A valine at the end of a helix offers a greasy foothold on this target, a BrnT family toxin from Hyphomicrobium. Around it lie loops with accessible backbone groups and strands bearing glutamates. Our binder is a helical miniprotein of 93 residues.

Target sequence: MGPAKAATNVVRHGVTFERAKDVFVDQKAIEALDESSSDEERWRILGRSSAGILMVVYTERRGRIRIISARMADKRERKTYLEQE

Starting binder: QQTIEAAQDQIDEQFQQLAQQQGAEIEGDEELAEALEALAEVIDSEQIYEQFQAIAQQNLSPEQLESPEFDNFLYQFMRRWRRARRRLRRRRQ

Predicted structure:
């Protein structure tokens, strides 16, 4: 079994897991490490999706990515994304 | 048909070969990262995703391409690409 079952969408606030995935293929997405431990890292990724610009929190452990939460970017976050480059 | 792990290796190697064709010298244990940095100088960002998908489709079944394992591989590859692009931008400044 892959990541959580399709019915086990961990995404809230009107953003689905399917739309949150879009940010991971956004070649312009902005990432920042949020927290780390010896074998797990928590990341924030700010990227474009079909629903707009999202802020997605995910973990990475042993090469595996798991989405924790997703929401629409706020005004400052959108400005940061749009004004890069 | 290959396993997803074998496809990862083959994709990495194809990008290394492409970078070498552009004159890159790739050394050490970060071969893919160096290859992607070299490619970022010459490849349109949209083309990298298209090339990745084309290679994956040549080597994996439709079922494998829909798998969570492939999704994770794709996401990790795109993370490496974005990192290579950021490193290139920093060096140009």
């Amino acid at each position: 079994m892959g990541p959580a079952k399709a019915a086990t969408n961990v995404v809230r606030h009107g953003v689905t897991f399917e739309r949150a995935k879009d940010v991971f293929v956004d070649q312009k997405a902005i990432e920042a490490l949020d927290e780390s431990s010896s074998d797990e890292e928590r990341w924030r990724i700010l990227g474009r999706s079909s629903a707009g610009i999202l802020m997605v929190v995910y973990t990475e452990r042993r090469g595996r990515i798991r989405i924790i939460s997703a929401r629409m970017a706020d005004k400052r976050e959108r400005k940061t994304y749009l004004e890069q480059e | 048909q290959q396993t997803i792990e074998a496809a990862q290796d083959q994709i990495d190697e194809q990008f290394q070969q492409l970078a070498q064709q552009q004159g890159a010298e790739i050394e050490g244990d970060e071969e893919l990262a160096e290859a992607l940095e070299a490619l970022a100088e010459v490849i349109d960002s949209e083309q990298i995703y298209e090339q990745f998908q084309a290679i994956a489709q040549q080597n994996l079944s439709p079922e494998q391409l829909e798998s969570p394992e492939f999704d994770n591989f794709l996401y990790q590859f795109m993370r490496r690409w974005r990192r290579a692009r950021r490193r290139l931008r920093r060096r140009r400044q």

Every structure and outcome here is computed, not measured at the bench.

The binder meets the target mainly through helix 5, where L74, Y75 and M78 gather around that valine, target V25. Binder N72 and Q76 reach the target's G63 to I65 stretch, while R79 and R82 pair with target E31. Helix 3 adds S45 and Y49. A script picks the replacements, and each design is built on and compared with the reference, the best design so far.

Making M78R and R82L together in the binding region strongly disfavors predicted binding. In the reference, binder M78 rests against target V25 and Q27. R82 hydrogen bonds to the backbone of target F24 and D26, lies against Q27 and A29, and forms a salt bridge with E31. The new design has no reliable placement on the target. Leucine cannot make those polar bonds, and R78 brings charge to a greasy spot, so either could be responsible.

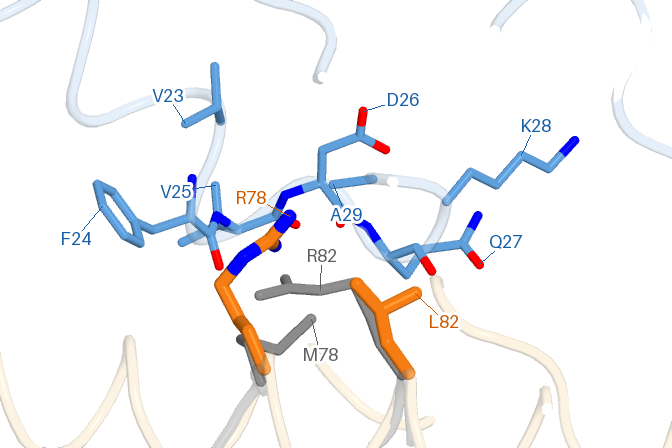
M78R and R82L overlaid on the reference pose near target F24, V25, D26 and Q27, with old side chains gray, new ones orange and target residues blue. In every panel, a dashed line is a polar contact in that particular model; the discussion ignores those that don't recur across predictions.

Try D71R with R79N, and binding drops sharply, per the model. Binder D71 only grazes target K21, whereas R79 pairs with target E31 and both leans on and hydrogen bonds to Y58. No convincing complex emerges. Losing the arginine looks the likelier cause, though this pair cannot separate the two effects.

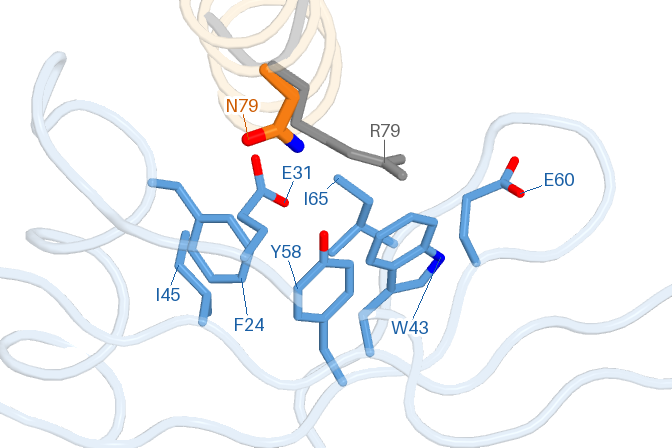
R79N overlaid on the reference pose, facing target E31, Y58 and E60.

N72S renders the binder far less sticky in the prediction. N72, on helix 5, hydrogen bonds to the backbone of target G63 and I65 and lies against R64. With serine, the binder finds no settled position. An asparagine amide can donate and accept hydrogen bonds at once, and serine is probably too short to bridge the same groups.

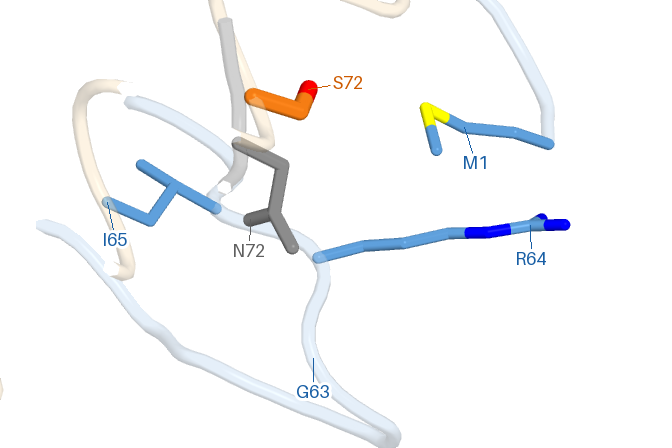
N72S beside target G63, R64 and I65.

R89Y is worth a look, because it badly impairs predicted binding. Binder R89, late in helix 5, has no lasting contact with the target, yet tyrosine there leaves the whole placement uncertain. The contacts don't explain this result.

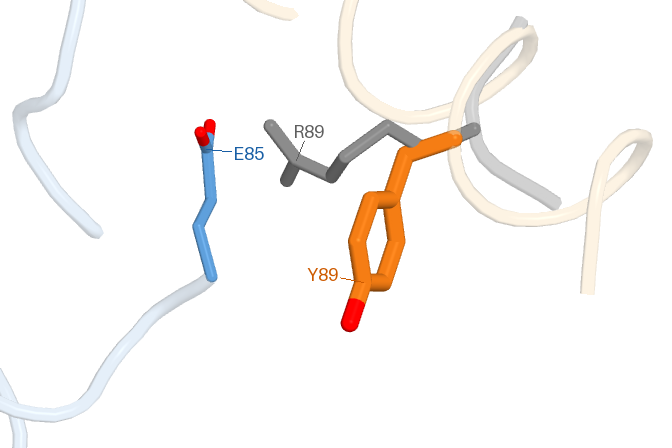
R89Y overlaid on the reference pose near target E85.

Here's what Y75I with Q76H does to this binder: it keeps predicted affinity about the same. Y75 lies across target K21, F24 and V25, while isoleucine touches F24 and I65. Histidine keeps glutamine's hydrogen bond to the target G63 backbone and rests on G63 and I65. Elsewhere, binder M78 picks up target F24, and R79 gains a salt bridge to target E60. The gains and losses seem to balance, and the reference stays.

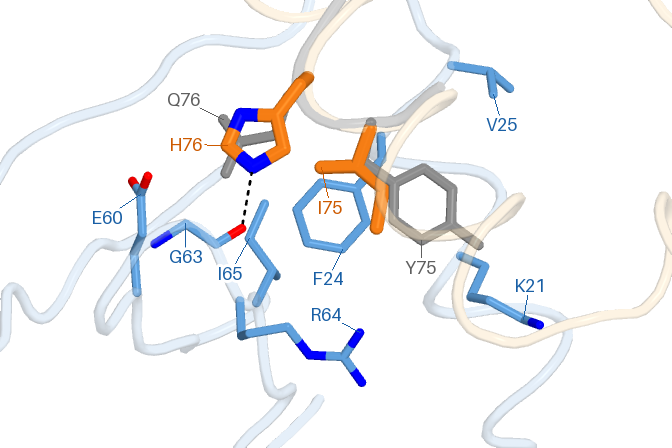
Y75I and Q76H among target K21, F24, V25, G63 and I65.

Bottom line on R79N alone: much poorer predicted binding. As before, the binder has no dependable placement, so that outcome does not require D71R. Asparagine is neutral and short, and presumably cannot stand in for arginine against target E31 and Y58.

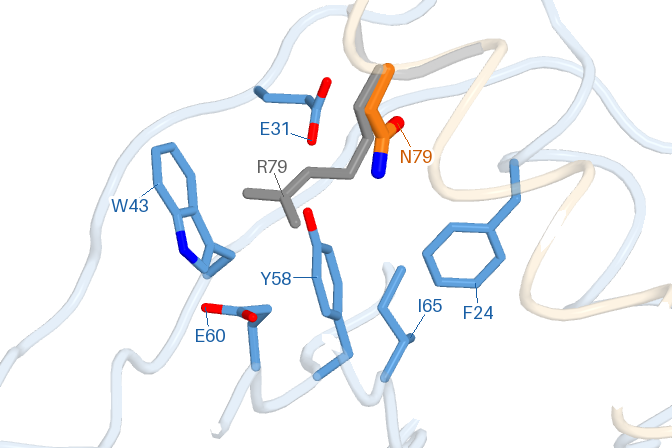
R79N overlaid on the reference pose near target E31, W43 and Y58.

Y49L, on the binder's helix 3, favors predicted binding. Tyrosine and leucine both rest on target V25, so the contacts alone don't explain the gain. A compact aliphatic side chain may simply fit the valine better than a ring with a polar tip. This design becomes the reference, and L49 carries forward.

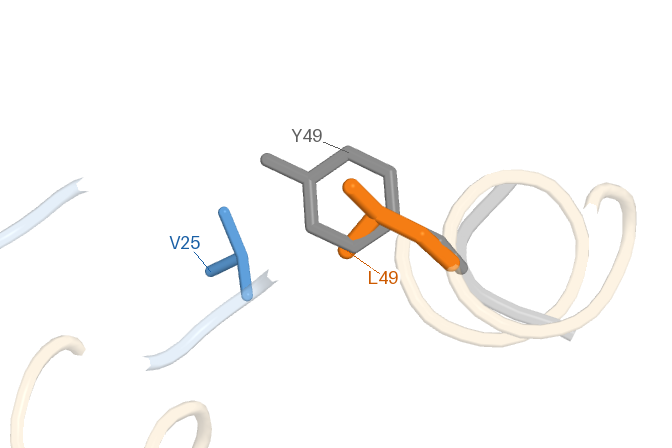
Y49L next to target V25.

Try Q76E, and modelled binding falls steeply. Binder Q76 hydrogen bonds to the target G63 backbone and touches I65, but glutamate yields no trustworthy complex. Although nearly the same shape, it trades a hydrogen bond donor for a negative charge, which is probably unwelcome near a backbone carbonyl and target E60.

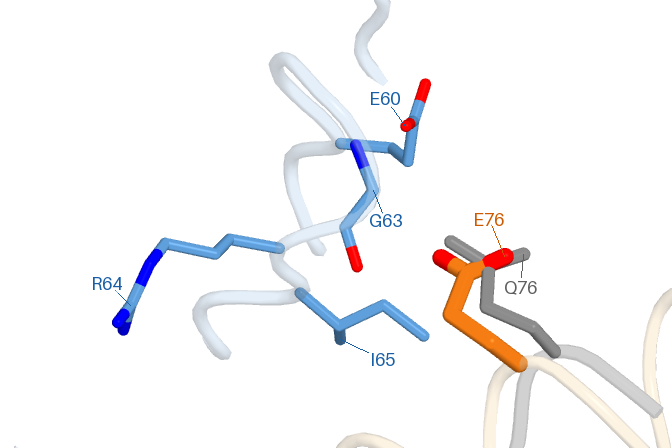
Q76E near target E60, G63 and I65.

Together, E46L and N72Y render the binder much less sticky in the model. E46, on helix 3, only brushes target Q27 and K28, while N72 holds the backbone of target G63 and I65. The design has no clear docking position. A bulky tyrosine is unlikely to copy the amide's bonding, which would fit the N72S result, but E46L may contribute too.

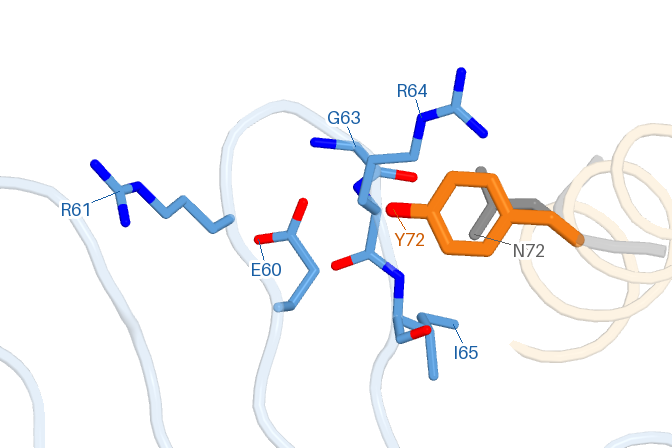
N72Y overlaid on the reference pose beside target G63, R64 and I65.

R79S deserves a look, because it severely weakens computed binding. Where arginine reaches target E31 and Y58, serine leaves the binder without a reliable placement. Its hydroxyl can hydrogen bond, but polarity alone apparently does not suffice at this acidic patch.

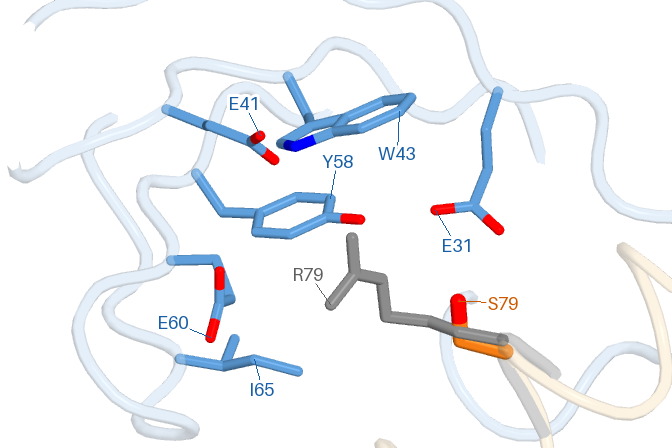
R79S overlaid on the reference pose, opposite target E31, Y58 and E60.

Here's what S45T with R82H does: it greatly lowers predicted affinity. In the reference, binder S45 makes a backbone hydrogen bond with target Q27, and R82 ties the target's F24 and D26 backbone to E31. No firm arrangement is predicted afterward. Histidine, shorter than arginine and mostly uncharged, is the natural suspect, though threonine's share is unknown.

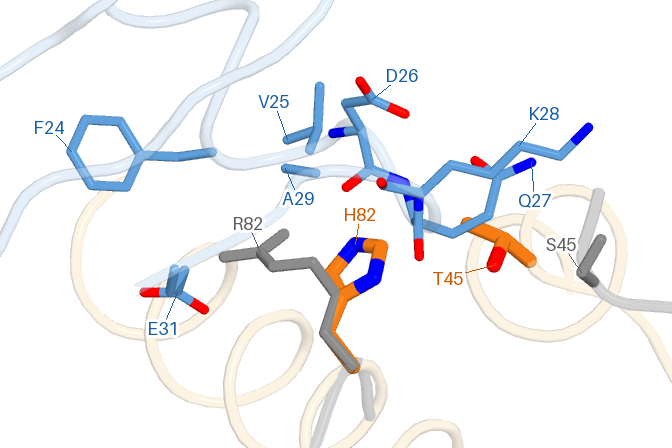
S45T and R82H overlaid on the reference pose near target F24, D26, Q27 and E31.

Bottom line on R82Y: far poorer modelled binding. Tyrosine settles against target V25 and Q27 but makes none of arginine's polar bonds, and the binder shifts. Binder Y75 gains a hydrogen bond to the target K21 backbone, and R79 now leans on target F24 and I65. Meanwhile, L49 leaves target V25, and N72 loses its backbone hydrogen bonds. This suggests that R82 helps keep the whole interface aligned.

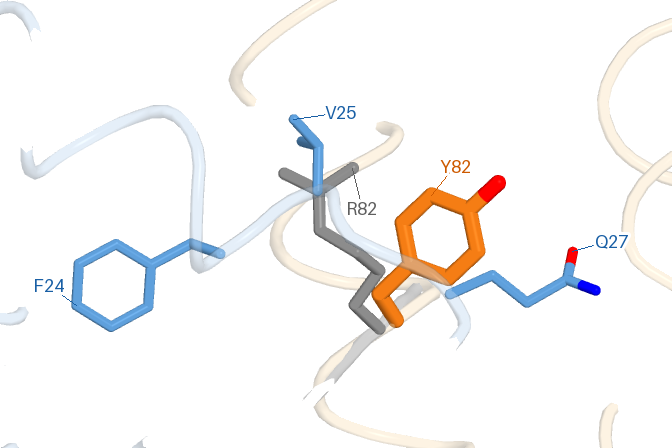
R82Y near target F24, V25 and Q27, with the reference binder overlaid on the new pose.

E69Q, at the edge of the binding region, disfavors predicted binding. Binder E69 just skims target R64, and glutamine has no lasting contact. A new salt bridge between binder D71 and target K21 does not make up the difference. The glutamate may supply a loose electrostatic attraction to R64 that a neutral amide lacks.

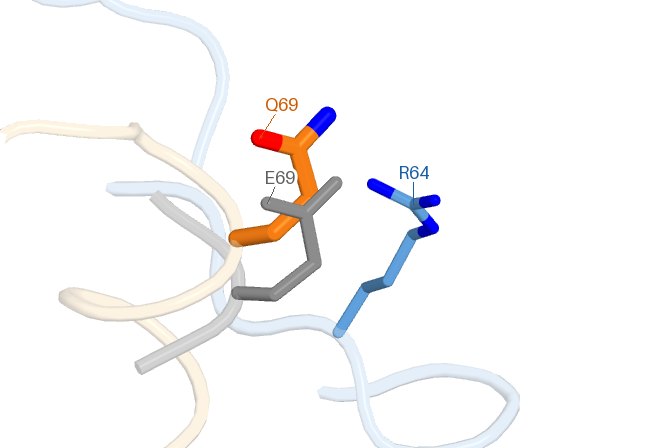
E69Q near target R64.

Try I48V with R79K, and binding plunges, per the model. Binder I48, on helix 3, hardly meets target Q27, while R79 engages target E31 and Y58. The new design cannot be placed with confidence. Lysine keeps the charge but lacks arginine's reach and flat, hydrogen bonding tip, which may matter here. An effect of the smaller valine cannot be excluded.

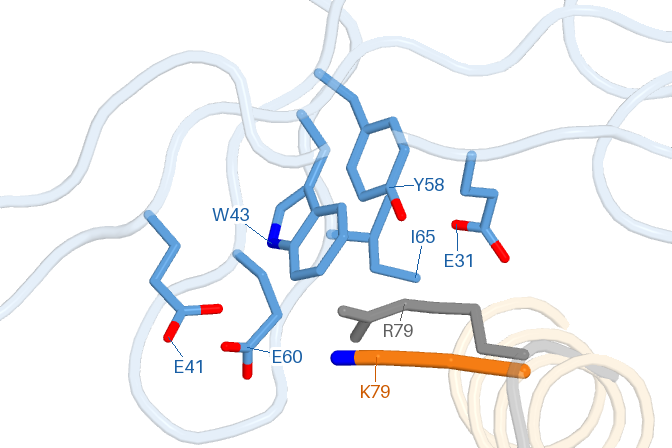
R79K overlaid on the reference pose near target E31, Y58 and E60.

R82W renders the binder far less sticky in the prediction, with no settled complex. Tryptophan offers plenty of surface, but no charge for target E31 and little to match arginine's bonding to the F24 and D26 backbone. Bulk appears to be no substitute for that chemistry.

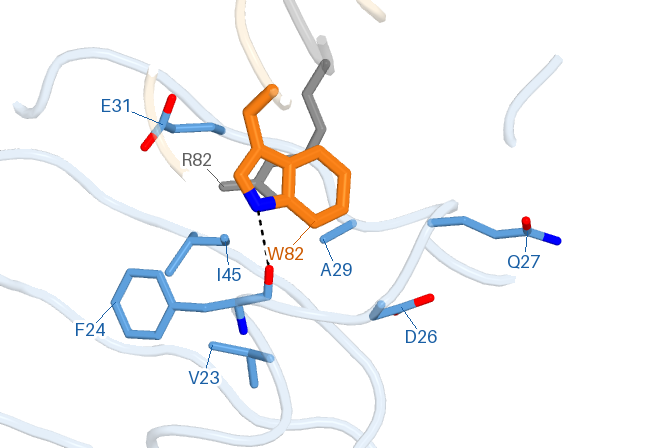
R82W among target F24, D26, Q27, A29 and E31.

Q76L with R89K is worth a look, because it improves predicted binding. Leucine gives up the hydrogen bond to target G63 and nestles against G63 and I65. That bond thus seems dispensable, pointing to charge as the trouble with Q76E. Binder R89 only grazes target Q84 in the reference, whereas lysine forms a salt bridge with target E85. Binder R79 also trades its salt bridge with target E31 for simple packing. Either replacement, or both, could account for the gain, and both are kept.

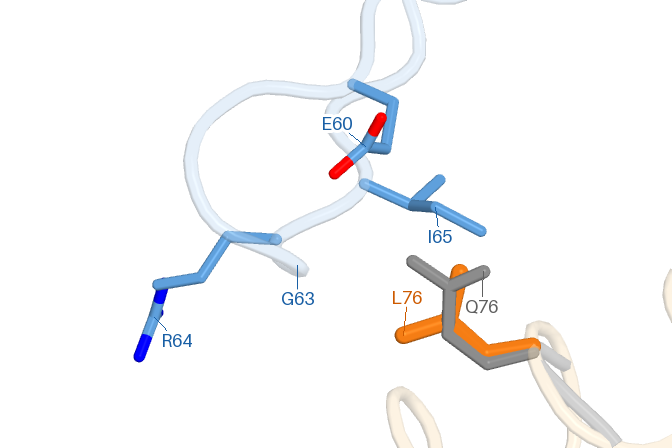
Q76L beside target G63, R64 and I65.

That design is the best overall. With Y49L, Q76L and R89K, it is predicted to bind far better than the start, through a confidently modelled interface.

Final binder: QQTIEAAQDQIDEQFQQLAQQQGAEIEGDEELAEALEALAEVIDSEQILEQFQAIAQQNLSPEQLESPEFDNFLYLFMRRWRRARRRLKRRRQ

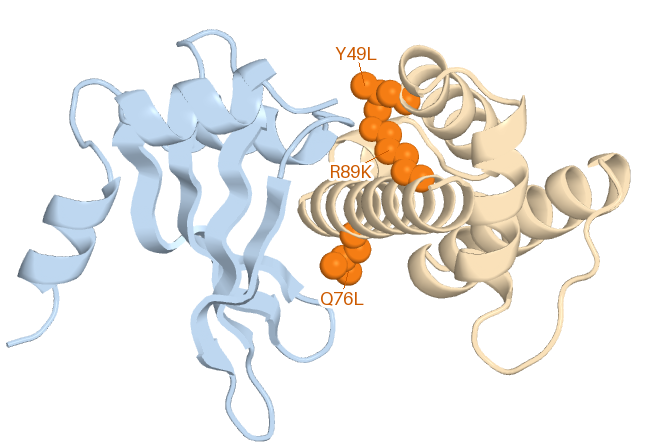
The final complex, with the target pale blue, the binder pale orange, and Y49L, Q76L and R89K as orange spheres.

So what does this target want? The predictions favor polar anchors along the binder's helix 5. Asparagine at 72 bonds to the backbone of target G63 and I65. Arginine at 79 reaches target Y58 and the nearby glutamates, pairing with E60 in the final design. Arginine at 82 links the target's F24 and D26 backbone with E31. Every design that replaces one of these anchors fares far worse.

Around them, the predictions favor hydrophobic cover for target V25, from leucine at binder position 49 along with L74, Y75 and M78. Positions 75 and 76 allow some variation, and leucine at 76, against target I65, does well in combination with lysine at 89, facing target E85. The things to avoid in the binder are short side chains at 72 or 79, aromatic rings at 82, a negative charge at 76, tyrosine at 89, and neutralizing E69 near target R64.